The target was a trigger factor C-terminal domain-containing protein from the Patescibacteria group.

Target sequence: MDQTQLQQNIVKELGLEELNEGTQKEILAKMTESVLKRITVNVLEKLSEPDLNEFEKMQQAGNAEAVDNFLKSKIENYEQVVQDTIIQFKEEMKDTIQTLKKDLV

Starting nanobody, numbered sequentially like the target: QVQLQESGGGLVQPGGSLRLSCAASGRISLLSAVSWFRQAPGKEREFVAVAIGGLDFTFYADSVQGRFTVSRDDAKNTVYLQMNSLKPEDTAVYYCAITRATPGGGLSTYWGQGTQVTVSA

Co-folded model of the target and the binder:
Amino acid sequence: MDQTQLQQNIVKELGLEELNEGTQKEILAKMTESVLKRITVNVLEKLSEPDLNEFEKMQQAGNAEAVDNFLKSKIENYEQVVQDTIIQFKEEMKDTIQTLKKDLV
Amino acid sequence: QVQLQESGGGLVQPGGSLRLSCAASGRISLLSAVSWFRQAPGKEREFVAVAIGGLDFTFYADSVQGRFTVSRDDAKNTVYLQMNSLKPEDTAVYYCAITRATPGGGLSTYWGQGTQVTVSA
Repeated sequence: MDQTQLQQNIVKELGLEELNEGTQKEILAKMTESVLKRITVNVLEKLSEPDLNEFEKMQQAGNAEAVDNFLKSKIENYEQVVQDTIIQFKEEMKDTIQTLKKDLV
Repeated sequence: QVQLQESGGGLVQPGGSLRLSCAASGRISLLSAVSWFRQAPGKEREFVAVAIGGLDFTFYADSVQGRFTVSRDDAKNTVYLQMNSLKPEDTAVYYCAITRATPGGGLSTYWGQGTQVTVSA
């Protein structure tokens, strides 16, 4: 079963449907930014310091293919690190939203 | 830098389907988000869909939820937007974009040129 066939309505999954459309879009944009940064941090934490320096040089040079190949070669479970980060992020977001929806007012 | 080219737009009747392609000039990293946006005449560009970490985290604007699906073919460095049950309201220029973290903690976004989708009887 393809993950895209699961109910992927993130607005309903997070309980955001009561918010106006502009607020929903702002939250979704911030989620995208946050998860990308967290993925990047968690992946780069797996590199030795010399490998991190090499990654930074490749990133500055703008060679996206070389960056991805490098990360895959240096991190045995590269795809799993990314996947696990996303799973954890989604669980944390669900918990955060549920807490906010229980707001005392 | 990454160059993006959309294709697959066209004229289609209501209820029909189209598959948009976004071909990248190089491999799309798992540290990237690939997004689809659209802009109808006289309106602001709006979010349609995003895939983060490959396809591990995908989500859609409410207006297209259940009708549109993102997929990708890594061998071709291409991301797709499958659009089913199309409505006249889906008429727009569709853009793909790639976003990634930069040194220093910011984000960079690279945009394609856009492809026209017209849904009309």

Every structure and effect reported here was predicted by computation rather than measured.

Against the target, the A101V form was predicted to perform on a par with the starting design, which remained the incumbent. In CDR3, Ala101 had rested on the target's Thr40. Valine also reached target Leu36 and Lys37 and made a backbone hydrogen bond with Gln59, but these extra contacts brought no clear benefit.

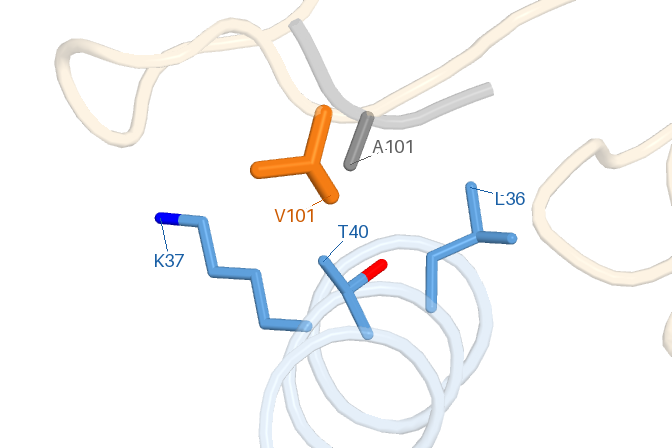
A101V, with the old side chain in gray, the new one in orange, and target Leu36, Lys37 and Thr40 in blue. The close-ups each come from a single predicted structure, whose polar contacts are dashed; the text counts only contacts that most of the models share.

The S32W variant performed about as well as the incumbent in the predictions and was set aside. Ser32 in CDR1 had only grazed the target's Leu36, while tryptophan lay against target Ala64. The large ring apparently exchanged one minor contact for another.

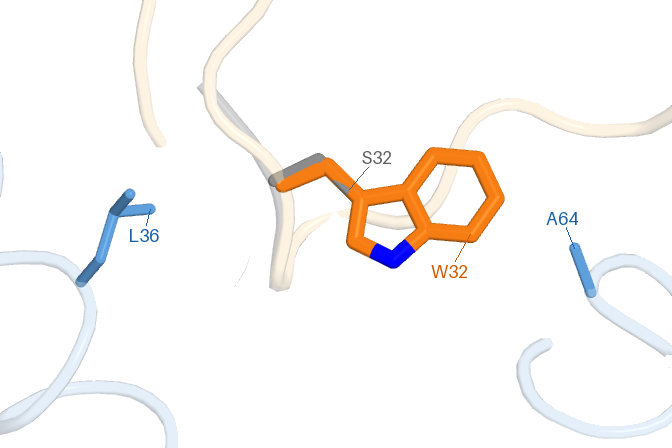
S32W with target Leu36 and Ala64.

As for F57W, the nanobody ended up with better predicted binding, and the mutation was kept. Phe57 in CDR2 had sat among the target's Ile10, Met31, Val35, Ile86, Phe89 and Lys90, and tryptophan met the same residues. Its larger ring probably filled this mostly hydrophobic pocket more completely. Nearby, binder Phe59 gained contact with target Met31, while binder Ile52 lost target Thr32.

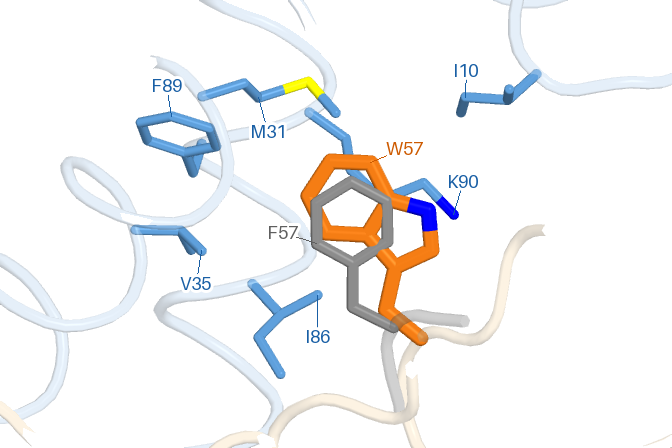
F57W among target Ile10, Met31, Val35, Ile86, Phe89 and Lys90.

Predicted affinity following L30I and A101V together turned out higher, and both were carried forward. In CDR1, Leu30 had touched target Tyr78, Glu79 and Val82. Isoleucine kept Tyr78 but otherwise leaned on target Lys72 and Asp68, with a backbone hydrogen bond to the latter, which binder Ser29 now bonded too. Position 101, touching target Lys37 in the incumbent, met Leu36 and Thr40 as valine. The earlier neutral result for A101V hinted that the rearranged CDR1 mattered, but L30I was never tested alone, so the gain belonged to the pair.

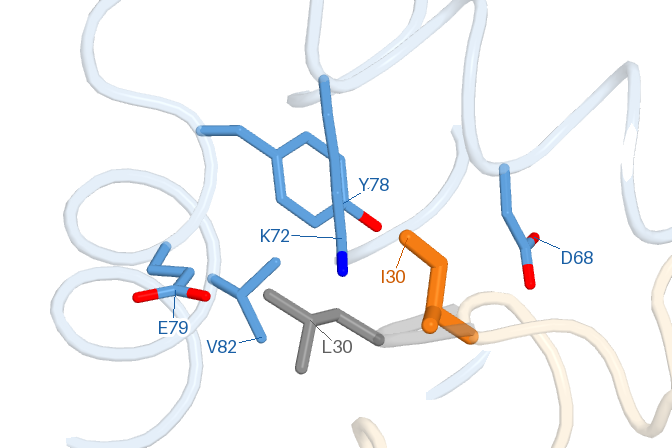
L30I with target Asp68, Lys72, Tyr78, Glu79 and Val82.

S35H, when placed in the incumbent, left modelled binding where it was and was not retained. Serine and histidine at this CDR1 position both merely brushed the target's Thr32, so the added ring found no new partner.

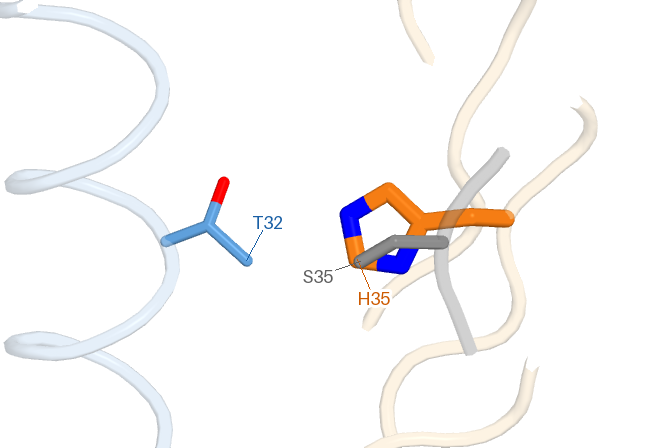
S35H beside target Thr32.

Against the target, the F59V form was predicted to perform far worse than the incumbent. Phe59 in CDR2 had covered target Ile10, Leu28 and Met31, and valine no longer reached the methionine. The short side chain likely left the hydrophobic patch shared with binder Trp57 poorly covered.

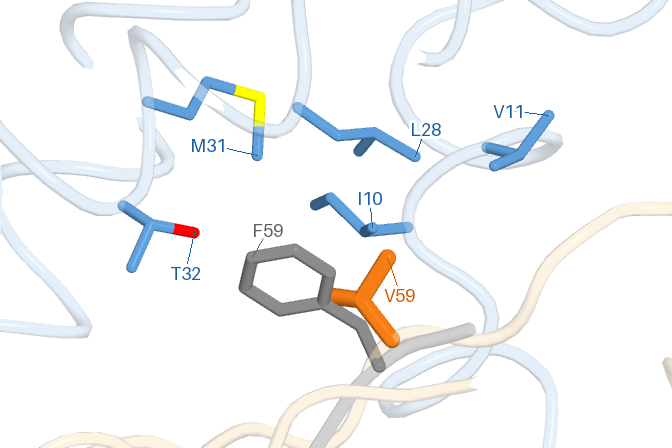
F59V with target Ile10, Leu28 and Met31.

The S29I variant fell far below the incumbent in computed binding. Ser29 in CDR1 had hydrogen-bonded to the target's Asp68, which an isoleucine side chain cannot do. Losing that hydroxyl was a plausible cause, but the variant could not be placed reliably on the target, leaving its contacts unknown.

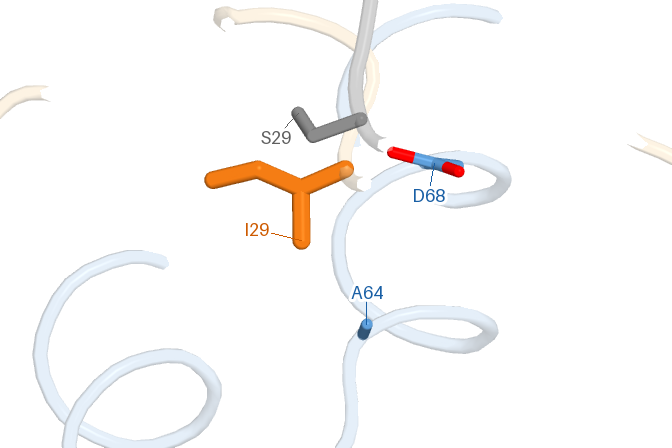
S29I with target Ala64 and Asp68.

As for L31R, the nanobody ended up binding far worse in the model. Leu31 in CDR1 had nestled against the target's Phe55 and Leu71. Arginine touched target Ile39, Val43 and Leu71, formed a salt bridge with Asp68 and hydrogen-bonded to Tyr78, and the binder shifted position. The new bonds probably could not repay the cost of putting a charge into hydrophobic surroundings.

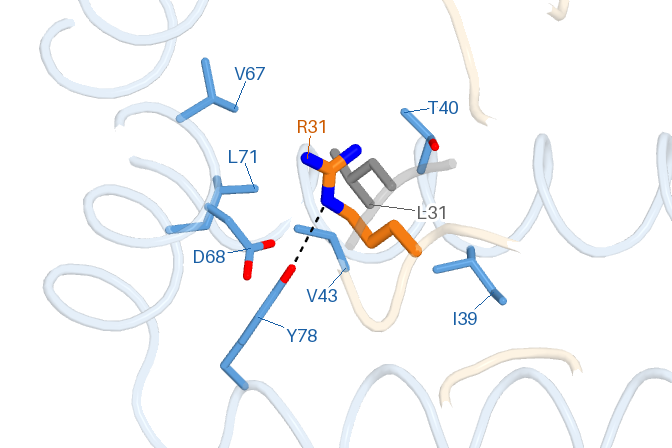
L31R among target Ile39, Val43, Asp68, Leu71 and Tyr78.

Computed affinity following L31H turned out far lower. Histidine made a hydrogen bond to the target's Tyr78 but gave up leucine's contacts with Phe55 and Leu71. Together with the arginine result, this suggested that the site valued nonpolar packing over added polar bonds.

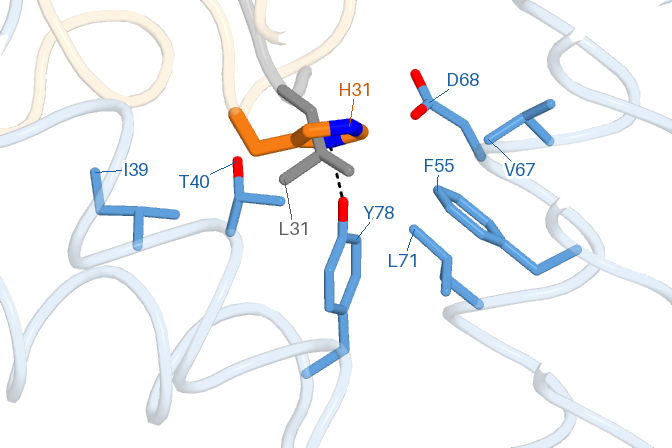
L31H with target Phe55, Leu71 and Tyr78.

S35G, when placed in the incumbent, shifted predicted binding sharply for the worse. Ser35's faint contact with target Thr32 did not explain the loss, and no trustworthy arrangement of the complex emerged. Since histidine had been tolerated here, glycine may have loosened the nanobody's own structure.

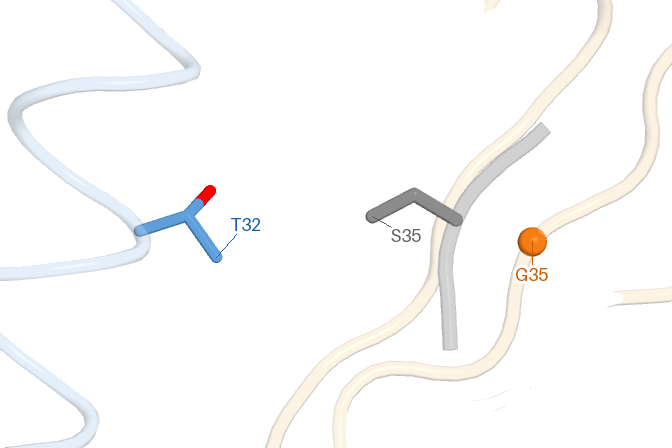
S35G beside target Thr32.

Against the target, the L107V form was predicted to outperform the incumbent, and it took its place. Leucine and valine at this CDR3 position both lay against target Glu33 and Lys37, while binder Pro103 lost its contact with target Gln59. The contacts did not account for the gain, although a compact, less flexible side chain may have suited this helix surface.

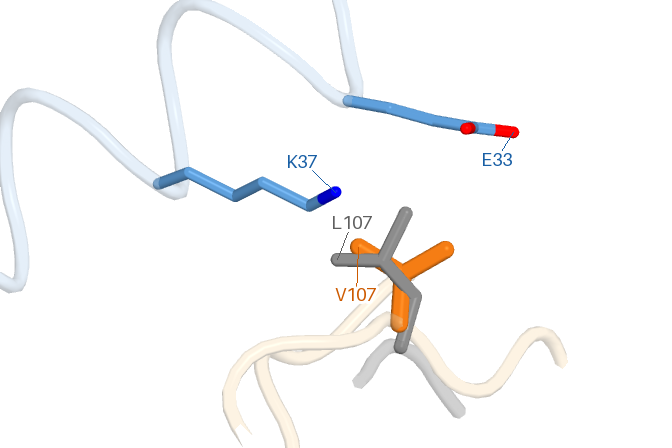
L107V with target Glu33 and Lys37.

The D56P variant performed far worse than the incumbent in the predictions. Asp56 in CDR2 had touched target Val82 and made a backbone hydrogen bond with Gln83. Proline instead met target Gln3 and Leu6 as the nanobody changed position, and framework Phe47 came away from target Lys25 and Ala29. Proline restricts the backbone and lacks an amide hydrogen, either of which could have disturbed the loop carrying Trp57.

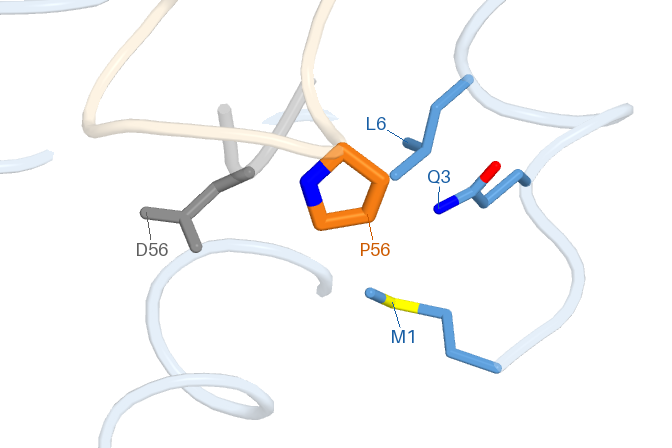
D56P with target Met1, Gln3 and Leu6, the old binder superimposed on the new pose.

As for R27P, the nanobody ended up with weaker predicted binding. Arg27 in CDR1 had lain along the target's Ala64 and Glu65 and formed a salt bridge with Asp68. Proline only skimmed the first two and lost the bridge, suggesting that this acidic patch favored a long, positively charged side chain.

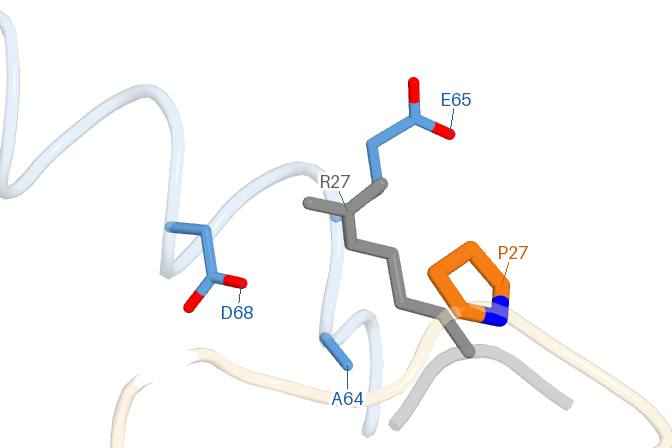
R27P with target Ala64, Glu65 and Asp68.

Modelled affinity following T58S was essentially unchanged, and the incumbent stayed. Neither threonine nor serine made lasting contact with the target, despite lying between the binder's Trp57 and Phe59, so the methyl group appeared dispensable.

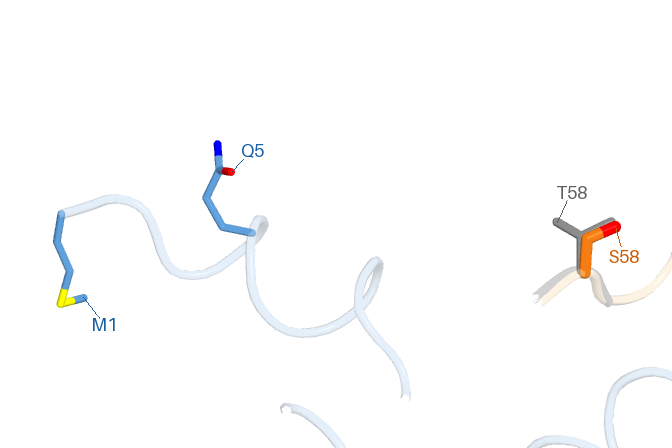
T58S with target Met1 and Gln5.

A33I and D56N, when placed together in the incumbent, greatly weakened predicted binding. In CDR1, isoleucine pressed against target Thr32 and Leu36, which Ala33 had scarcely reached. Asn56 still hydrogen-bonded to target Gln83 but lacked aspartate's contact with Val82, and framework Phe37 lost target Ala29. Crowding at position 33 or the lost charge at 56 could have been responsible, but neither mutation was tested alone.

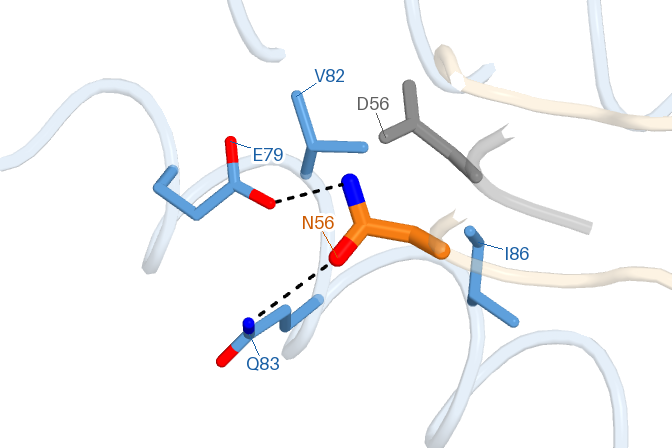
D56N with target Glu79, Val82, Gln83 and Ile86.

Against the target, the form carrying R27Y and F59V was predicted to perform far worse than the incumbent. Tyr27 kept arginine's contacts with target Ala64 and Glu65 but replaced the salt bridge to Asp68 with a hydrogen bond. Val59 this time touched the same target residues as phenylalanine, though presumably with less surface. F59V had been very costly alone and might have sufficed here, leaving the effect of tyrosine unresolved.

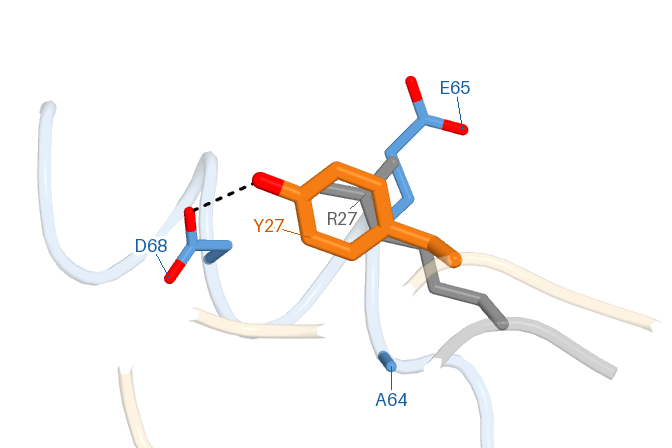
R27Y with target Ala64, Glu65 and Asp68.

The variant combining I52V and G106W fell far short of the incumbent in computed binding. Shortening Ile52 in CDR2 preserved contact with target Val35 but lost Thr32. In CDR3, Gly106 had lightly touched target Lys37, whereas tryptophan found no stable partner. Thinner packing or a loop strained by losing its glycine might have explained the drop, but the two effects could not be separated.

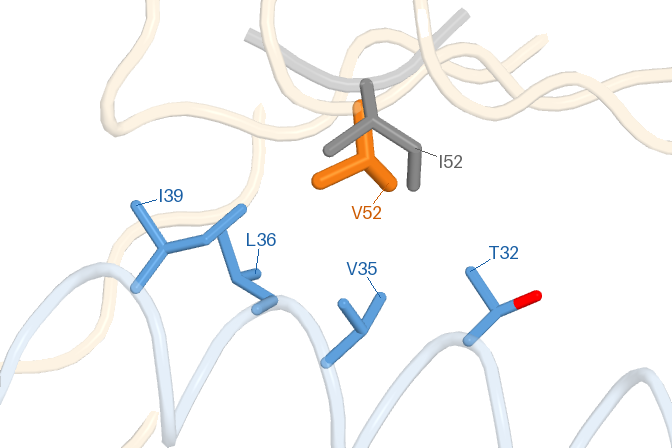
I52V with target Thr32, Val35, Leu36 and Ile39.

The best design overall carried L30I, F57W, A101V and L107V. It was predicted to bind far better than the starting nanobody, and its interface was modelled with confidence.

Final sequence: QVQLQESGGGLVQPGGSLRLSCAASGRISILSAVSWFRQAPGKEREFVAVAIGGLDWTFYADSVQGRFTVSRDDAKNTVYLQMNSLKPEDTAVYYCAITRVTPGGGVSTYWGQGTQVTVSA

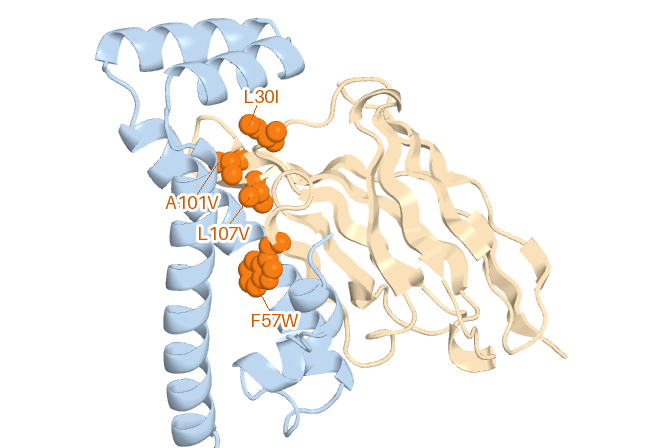
The whole final complex, with the target in pale blue, the binder in pale orange and the side chains that differ from the start as orange spheres.

The predictions favored large aromatic side chains in CDR2: tryptophan at 57 in the pocket lined by target Ile10, Met31, Val35, Ile86 and Phe89, and phenylalanine at 59 extending that cover to target Leu28. In CDR1, they favored nonpolar Leu31 against target Phe55 and Leu71, with Arg27's positive charge, Ser29's hydroxyl and a backbone bond at Ile30 converging on target Asp68. Compact valines at CDR3 positions 101 and 107 suited the target helix from Glu33 to Thr40. The framework also took part, with Phe47 on target Leu28 and Ala29 and Glu46 paired with target Lys25, though neither position was varied.

The predictions argued against charged or polar residues at binder position 31, a small side chain at 59, isoleucine at 29, proline at 27 or 56, and glycine at 35, while extra bulk at 32 or 35 offered no clear gain. They favored modest changes in the size and shape of hydrophobic side chains already touching the target, with the polar bonds around its Asp68 preserved.